# Designing a nanobody against 2-keto-4-pentenoate hydratase

## The target and its site

The target is 2-keto-4-pentenoate hydratase, an enzyme from Sphingomonadales bacteria.

Target sequence, possibly one domain of the protein: MISSISLALVRARKAAAALDGFPGDLPETLEDAYDVQAKSRHAWADRVGGWKVGGVPPAFLSRFDERRLAGPIFAKNIYSAIWNEATSMPVYPGFAAIEGELIFCLGDNEDEDTLHVGVEIATSPLPAINDMGPIAVICDFGNNGGLIVGPEIKDWRSYKPNFFEVVTEIEGKIVGKTEMRDFGEDALLALAFMRDHAKRQGIDLPAGTYISTGAITGVHETVAGAQSVVRFGPLGNLRIQLFPAQPLP

The binder is a nanobody of 124 residues, with this starting sequence: QVQLVESGGGLVQAGGSLRLSCAASERIDSFYTMGWFRQAPGKEREFVAAIWLRVDITDYADSVKGRFTISRDNNKNTISLQMNSLKPEDTAVYYCAASYNSGWDTSYRFFLHWGQGTQVTVSS

The site includes a target loop from Ala215 to Glu221, a strand from Lys173 to Thr178, and the regions around Pro57 and Asp131. The nanobody meets it with its three binding loops, CDR1, CDR2 and CDR3. Residues are numbered sequentially along each chain, without an antibody numbering scheme.

All structures and outcomes here are computed predictions, untested by experiment. Each variant is built from and compared with the parent sequence, meaning the best design so far.

## V55G

The V55G variant, set against the parent sequence, is predicted to be a much weaker binder. Val55 in CDR2 rests against the target's Asp131, and with glycine there the complex cannot be modelled reliably. Glycine removes that side chain and makes the backbone more flexible, and either effect could be responsible.

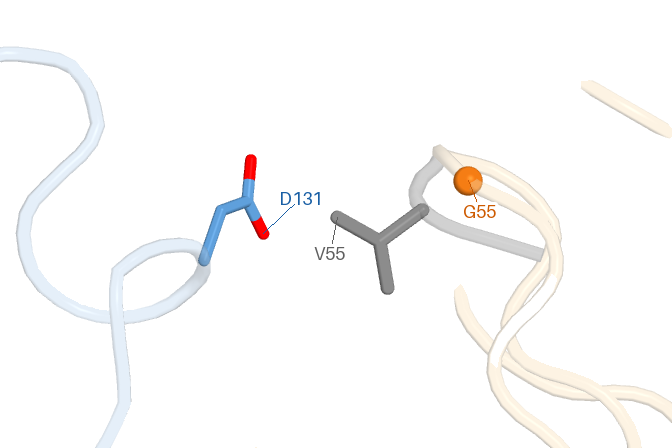
V55G laid onto the parent's pose near the target's Asp131, with the old side chain gray, the new residue orange and target residues blue. Throughout, dashed lines are the polar contacts of just the one model drawn; a bond that most other predictions lack is treated as absent in the text.

## I57Y+S102Y

I57Y+S102Y appears highly detrimental to predicted binding. Ile57 in CDR2 only grazes the target's Ala59, whereas Ser102 in CDR3 hydrogen bonds to the target's Val219 backbone and to Glu221. No dependable binding mode emerges for the variant. Tyrosine may be too large for the serine's place, although the two mutations are not separated.

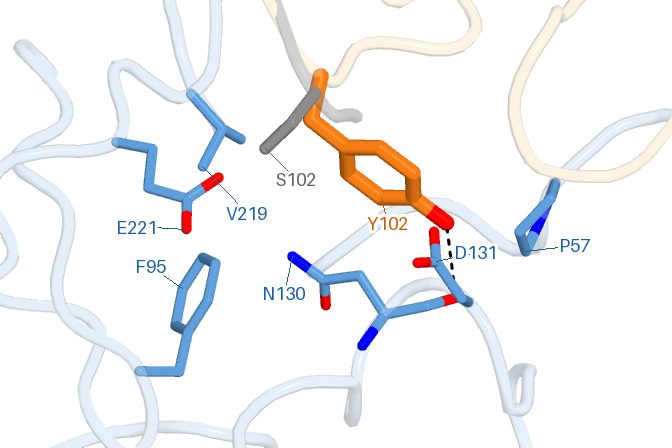
S102Y with the target's Phe95, Asn130, Val219 and Glu221.

## Y32K+Y100N

Y32K+Y100N likely makes the nanobody a far looser binder than its parent. In CDR1, Lys32 turns a simple contact with the target's Glu221 into a salt bridge. In CDR3, Tyr100 had covered the target's Lys173 and Val175 and hydrogen bonded to the lysine, but Asn100 only brushes the target's Val219. The binder shifts, and its Ser102 loses a hydrogen bond to Val219. The new charge pair apparently cannot offset these losses.

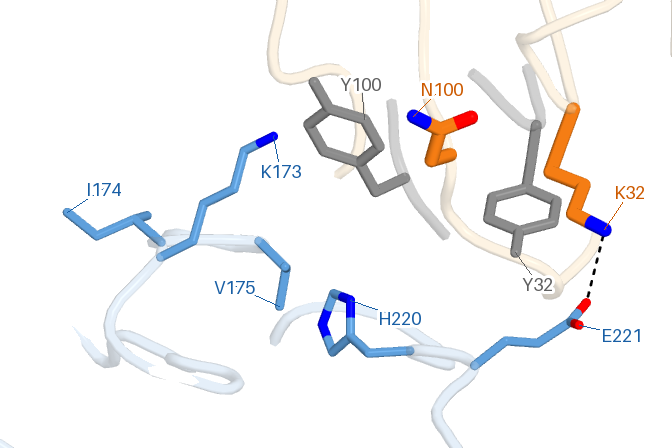
Y32K and Y100N with the target's Lys173, Val175 and Glu221.

## F110M

Versus the parent sequence, the F110M variant is probably about as good a binder. Phe110 in CDR3 lies over the target's Ile216, Thr217 and Gly218, and methionine still reaches Ile216 and Thr217. Elsewhere, the binder's Trp104 loses its hydrogen bond to the target's Asn130 backbone. A flexible hydrophobic side chain seems an adequate substitute for the ring, but with no gain the parent stays.

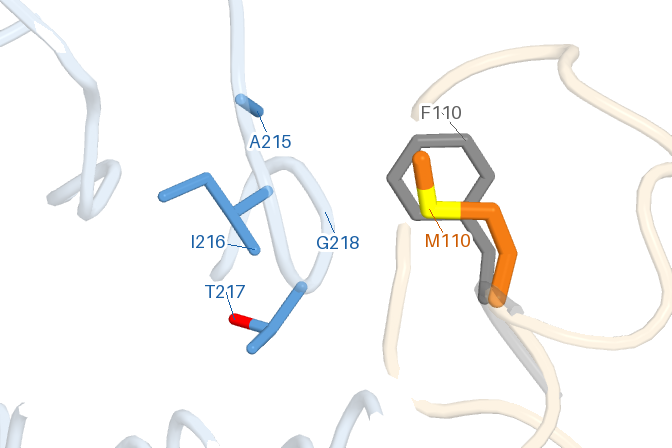
F110M beside the target's Ile216, Thr217 and Gly218.

## R54S+F110R

The R54S+F110R variant is expected to bind much more weakly than the parent. Arg54 in CDR2 forms salt bridges with the target's Asp131 and Glu221, which serine cannot do. Arg110 brings a charge to the uncharged patch that Phe110 covered. Either could explain why the model finds no convincing placement.

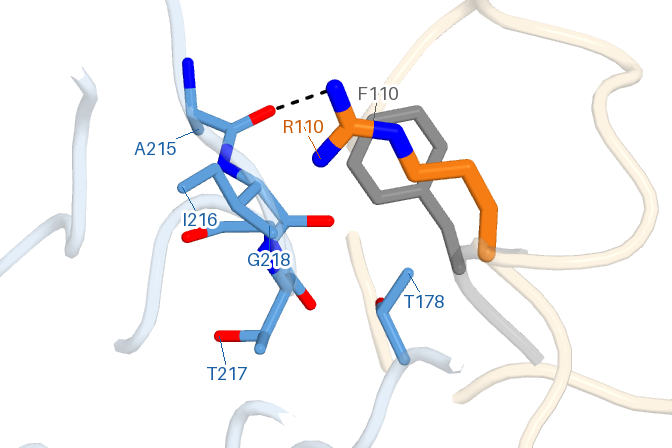
F110R with target residues Thr178 and Ala215 to Gly218.

## N101Q+R109E

N101Q+R109E looks very damaging to modelled binding. In CDR3, Asn101 sits against the target's Gly218 and hydrogen bonds to its Val219 backbone, while Arg109 contacts the target's Thr178 and pairs with Asp186. The variant's position on the target is uncertain. Glutamate would be expected to repel Asp186, and the longer glutamine may also fit poorly.

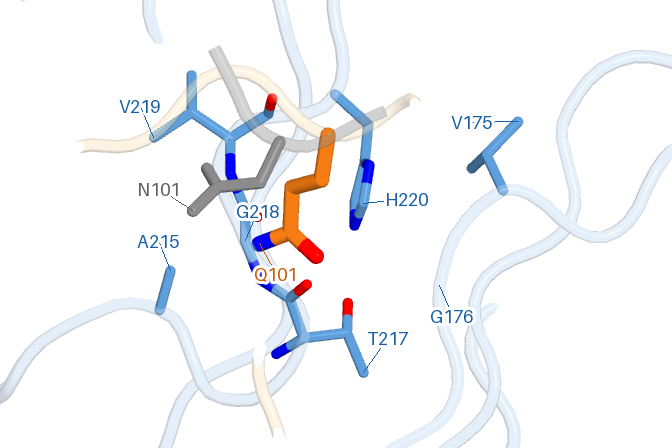
N101Q laid onto the parent's pose near target residues Thr217 to His220.

## T58V+N101Q

T58V+N101Q likely leaves the binder much looser than the parent sequence. Thr58 in CDR2 has no lasting contact with the target, yet this variant also lacks a reliable docking. Suspicion falls on Gln101, shared with the previous variant, whose extra methylene may spoil the approach to the target's Val219 backbone. An indirect effect of Val58 remains possible.

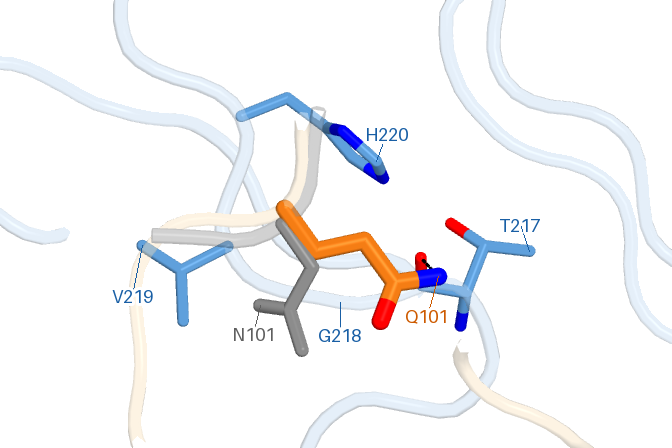
N101Q beside the target's Thr217, Gly218, Val219 and His220.

## R54G+S102G

Versus the parent sequence, R54G+S102G is probably by far the weaker binder. The glycines remove the side chains through which the binder's Arg54 and Ser102 engage the target's Glu221, and Arg54 also reaches Asp131. No trustworthy complex results. Lost polar contacts and added flexibility are both plausible causes.

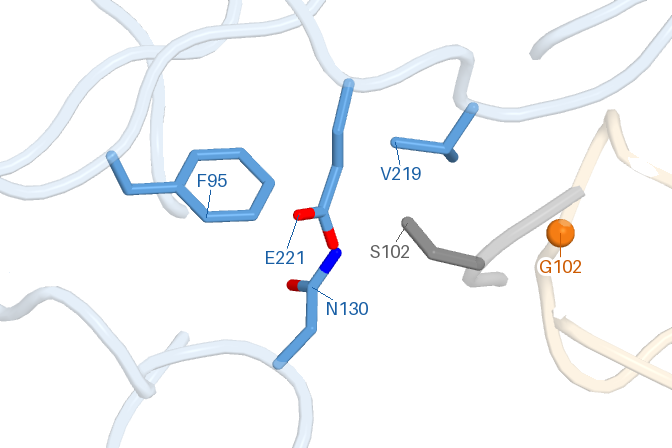
S102G laid onto the parent's pose near the target's Val219 and Glu221.

## W52R

The W52R variant, set against the parent sequence, is predicted to be a stronger binder. Neither tryptophan nor arginine at this CDR2 position touches the target consistently, so the contacts do not explain the gain. W52R joins the parent sequence.

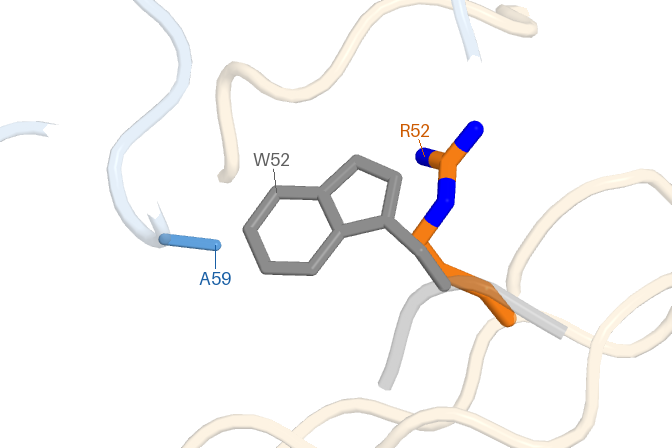
W52R with the target's Ala59.

## R54Y+S102Y

R54Y+S102Y appears strongly detrimental to computed binding. In the current parent, Arg54 pairs with the target's Glu221, and Ser102 hydrogen bonds to both Glu221 and the Val219 backbone. Tyrosines remove the charge at one position and add bulk at the other, and the binder has no well-defined placement. The pattern suggests that both residues matter, though neither is tested alone.

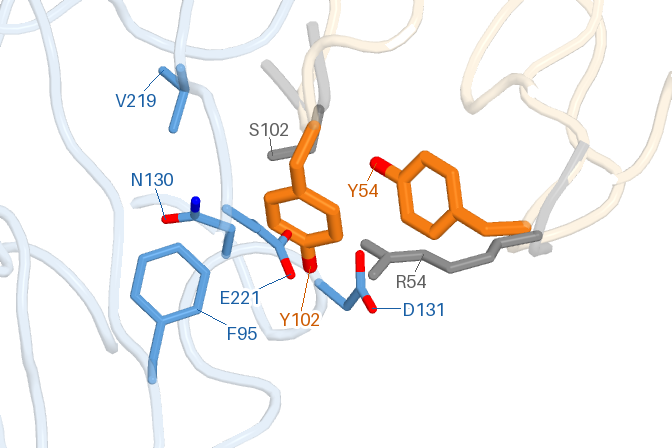
R54Y and S102Y laid onto the parent's pose near the target's Asp131, Val219 and Glu221.

## N101S+D105G

N101S+D105G likely makes the nanobody a tighter binder than its parent. Ser101 keeps the asparagine's contact with the target's Gly218 and its hydrogen bond to the Val219 backbone. Position 105, also in CDR3, has no persistent target contact before or after. The neighboring Trp104 now also reaches the target's Val56, Leu69 and Gly133, while the binder's Ser102 gives up a hydrogen bond to Val219.

The smaller residues may let the loop seat its tryptophan better, although neither can be credited alone. Both are carried forward.

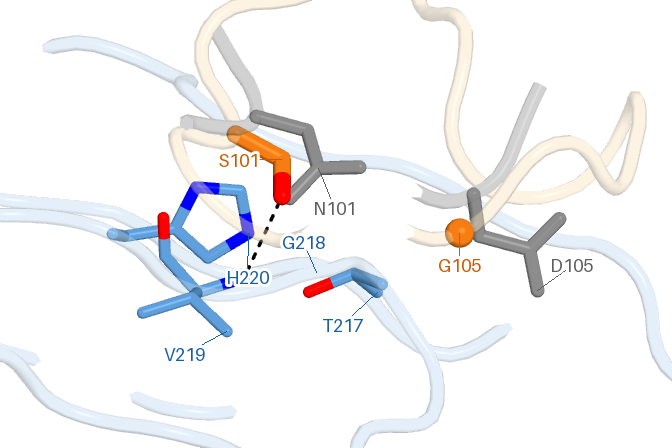
N101S and D105G with target residues Thr217 to His220.

## F110D+L112R

Versus the parent sequence, F110D+L112R is probably a much weaker binder. In CDR3, Phe110 covers the target's Ile216 to Gly218, and Leu112 lies along its strand from Ile174 to Lys177. With both charged, the model gives no credible complex. Burying charges is costly because they must shed water, which may be the problem here.

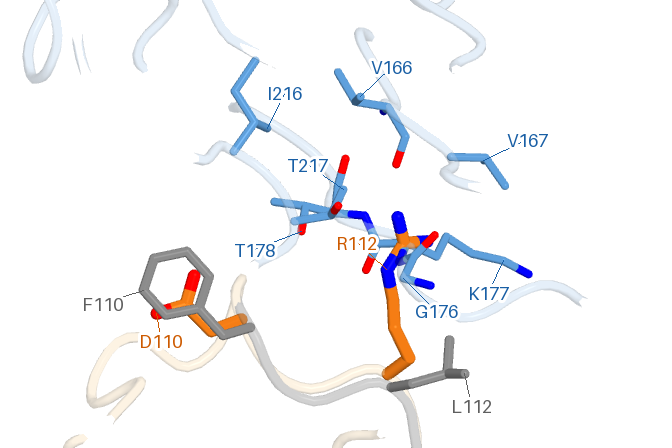
F110D and L112R laid onto the parent's pose near the target's Gly176, Lys177, Ile216 and Thr217.

## W104I+F110Y

The W104I+F110Y variant is predicted to bind far more weakly than the parent. Trp104 contacts a largely nonpolar target surface including Val56, Pro57, Leu69, Pro134 and Val137, and hydrogen bonds to the Asn130 backbone. Ile104 abandons all of this and touches the target's Val219 instead.

Tyr110 keeps the phenylalanine's contacts and adds a hydrogen bond to the target's Ala215 backbone. The binder's Arg52 gains a salt bridge to the target's Asp131, and its Asp59 bonds to the target's Ala59 backbone. Losing the broad indole ring probably outweighs these additions.

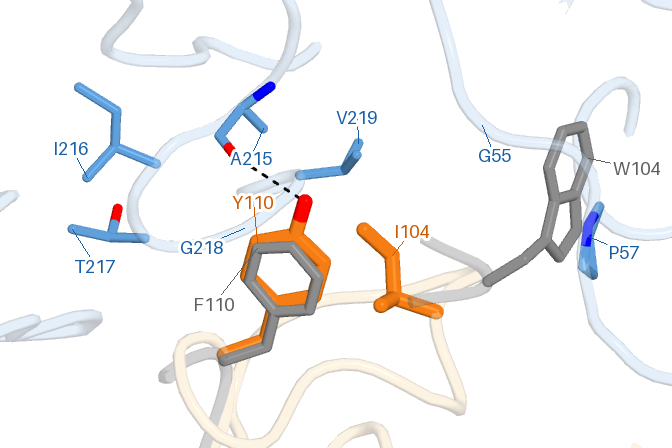
W104I and F110Y with target residues Pro57 and Ala215 to Val219.

## R52L+D59K

R52L+D59K appears very unfavorable for predicted binding. In CDR2, Leu52, like arginine, stays out of regular contact with the target, and Lys59 only skims the target's Pro58, where Asp59 rested. Elsewhere, the binder's Thr106, Trp104 and Tyr100 lose their respective contacts with the target's Pro58, Leu69 and His220. The disturbance seems to spread into CDR3, but either mutation could be its source.

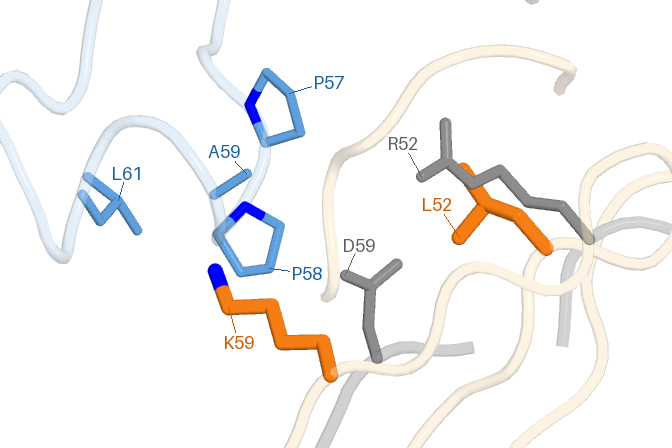
R52L and D59K with the target's Pro57, Pro58 and Ala59.

## Y100G+F111L

Y100G+F111L likely yields a far looser binder than the parent sequence. Tyr100 covers the target's Lys173 and Val175, and its backbone hydrogen bonds to His220. Phe111, also in CDR3, makes no sustained target contact. The variant cannot be placed with confidence, perhaps because glycine removes the ring and loosens the loop, though Leu111 could also alter the loop's shape.

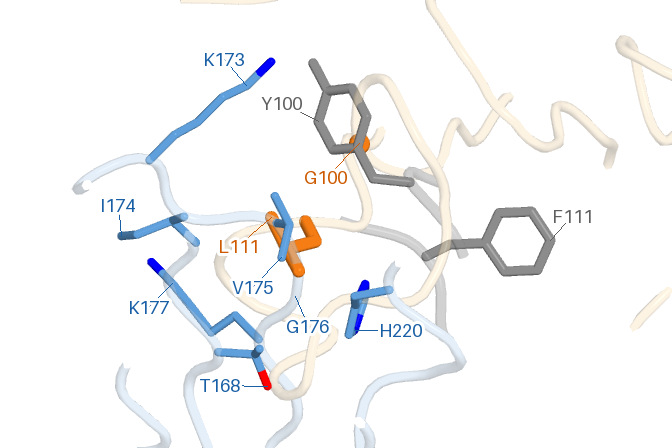
Y100G and F111L laid onto the parent's pose near the target's Lys173, Val175 and His220.

## I57A+F110Y

Versus the parent sequence, the I57A+F110Y variant is probably the stronger binder. Position 57 in CDR2 has no stable target contact with either residue. Tyr110 still covers the target's Ile216 to Gly218 and adds a hydrogen bond to the Ala215 backbone, as it did alongside Ile104.

That bond is a plausible source of the gain, though Ala57 may contribute. The result also points to W104I as the liability in the earlier pair. I57A and F110Y both enter the parent sequence.

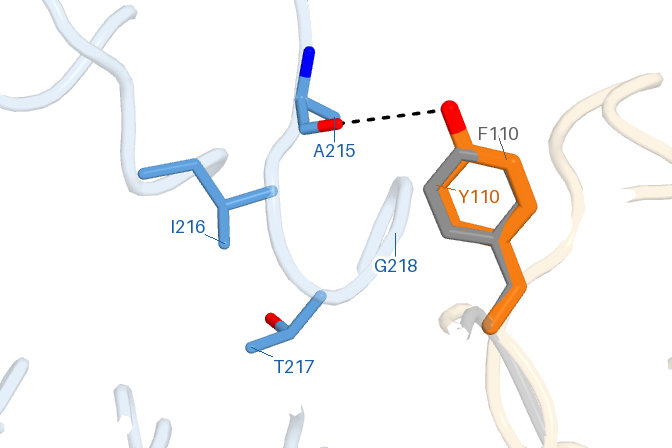
F110Y beside the target's Ala215, Ile216, Thr217 and Gly218.

## Y32F+Y100A

The Y32F+Y100A variant, set against the parent sequence, is a weaker binder in the prediction. Phe32 preserves the contact with the target's Glu221. Ala100 keeps the contact with the target's Val175 and the backbone hydrogen bond to His220, but no longer reaches Lys173. The binder's Tyr108 also loses its hydrogen bond to the target's Arg181. The missing ring at position 100 is a likely cause, though not an isolated one, and the parent is retained.

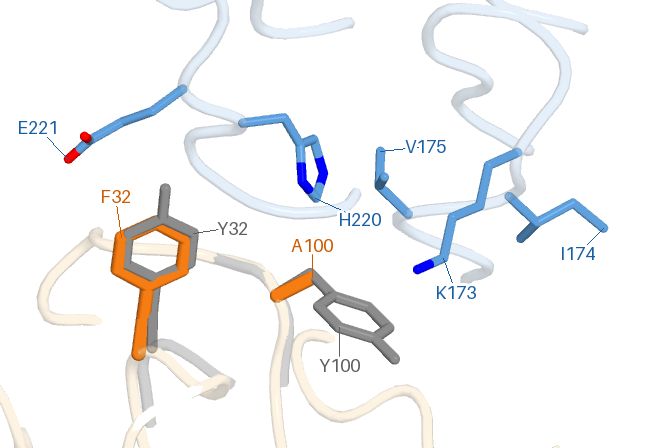
Y32F and Y100A with the target's Lys173, Val175, His220 and Glu221.

## The best design

The best design carries W52R+I57A+N101S+D105G+F110Y. It is predicted to bind far better than the starting nanobody, with a confidently modelled interface.

Its sequence is: QVQLVESGGGLVQAGGSLRLSCAASERIDSFYTMGWFRQAPGKEREFVAAIRLRVDATDYADSVKGRFTISRDNNKNTISLQMNSLKPEDTAVYYCAASYSSGWGTSYRYFLHWGQGTQVTVSS

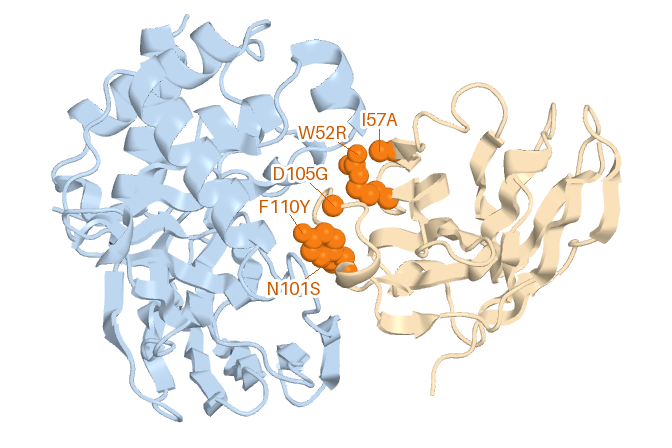
The whole final complex, with the target pale blue, the binder pale orange and side chains that differ from the start as orange spheres.

## What this target wants from a binder

The predictions favor an interface carried mainly by CDR3, though many preferences are inferred from paired mutations. Large side chains provide the coverage: Trp104 on the target surface around Pro57 and Pro134, Tyr100 over the target's Lys173 and Val175, and Leu112 along the same strand. Position 110 suits a bulky, uncharged residue, with tyrosine also able to bond to the target's Ala215 backbone.

Small polar side chains, such as serine at binder positions 101 and 102, are favored against the target's Val219 backbone. Arg54 and Arg109 complement the target's acidic residues, the first at Asp131 and Glu221 and the second at Asp186. Val55 is worth keeping. Arg52 is favored without a clear contact explanation, and Ala57 and Gly105 accompany predicted gains without steadily touching the target.

The predictions argue against shrinking binder positions 55, 100 or 104, enlarging 101 or 102, replacing Arg54 or Arg109, and putting charges at 110 or 112. They also suggest that a new salt bridge is a poor trade for an aromatic side chain that already fits.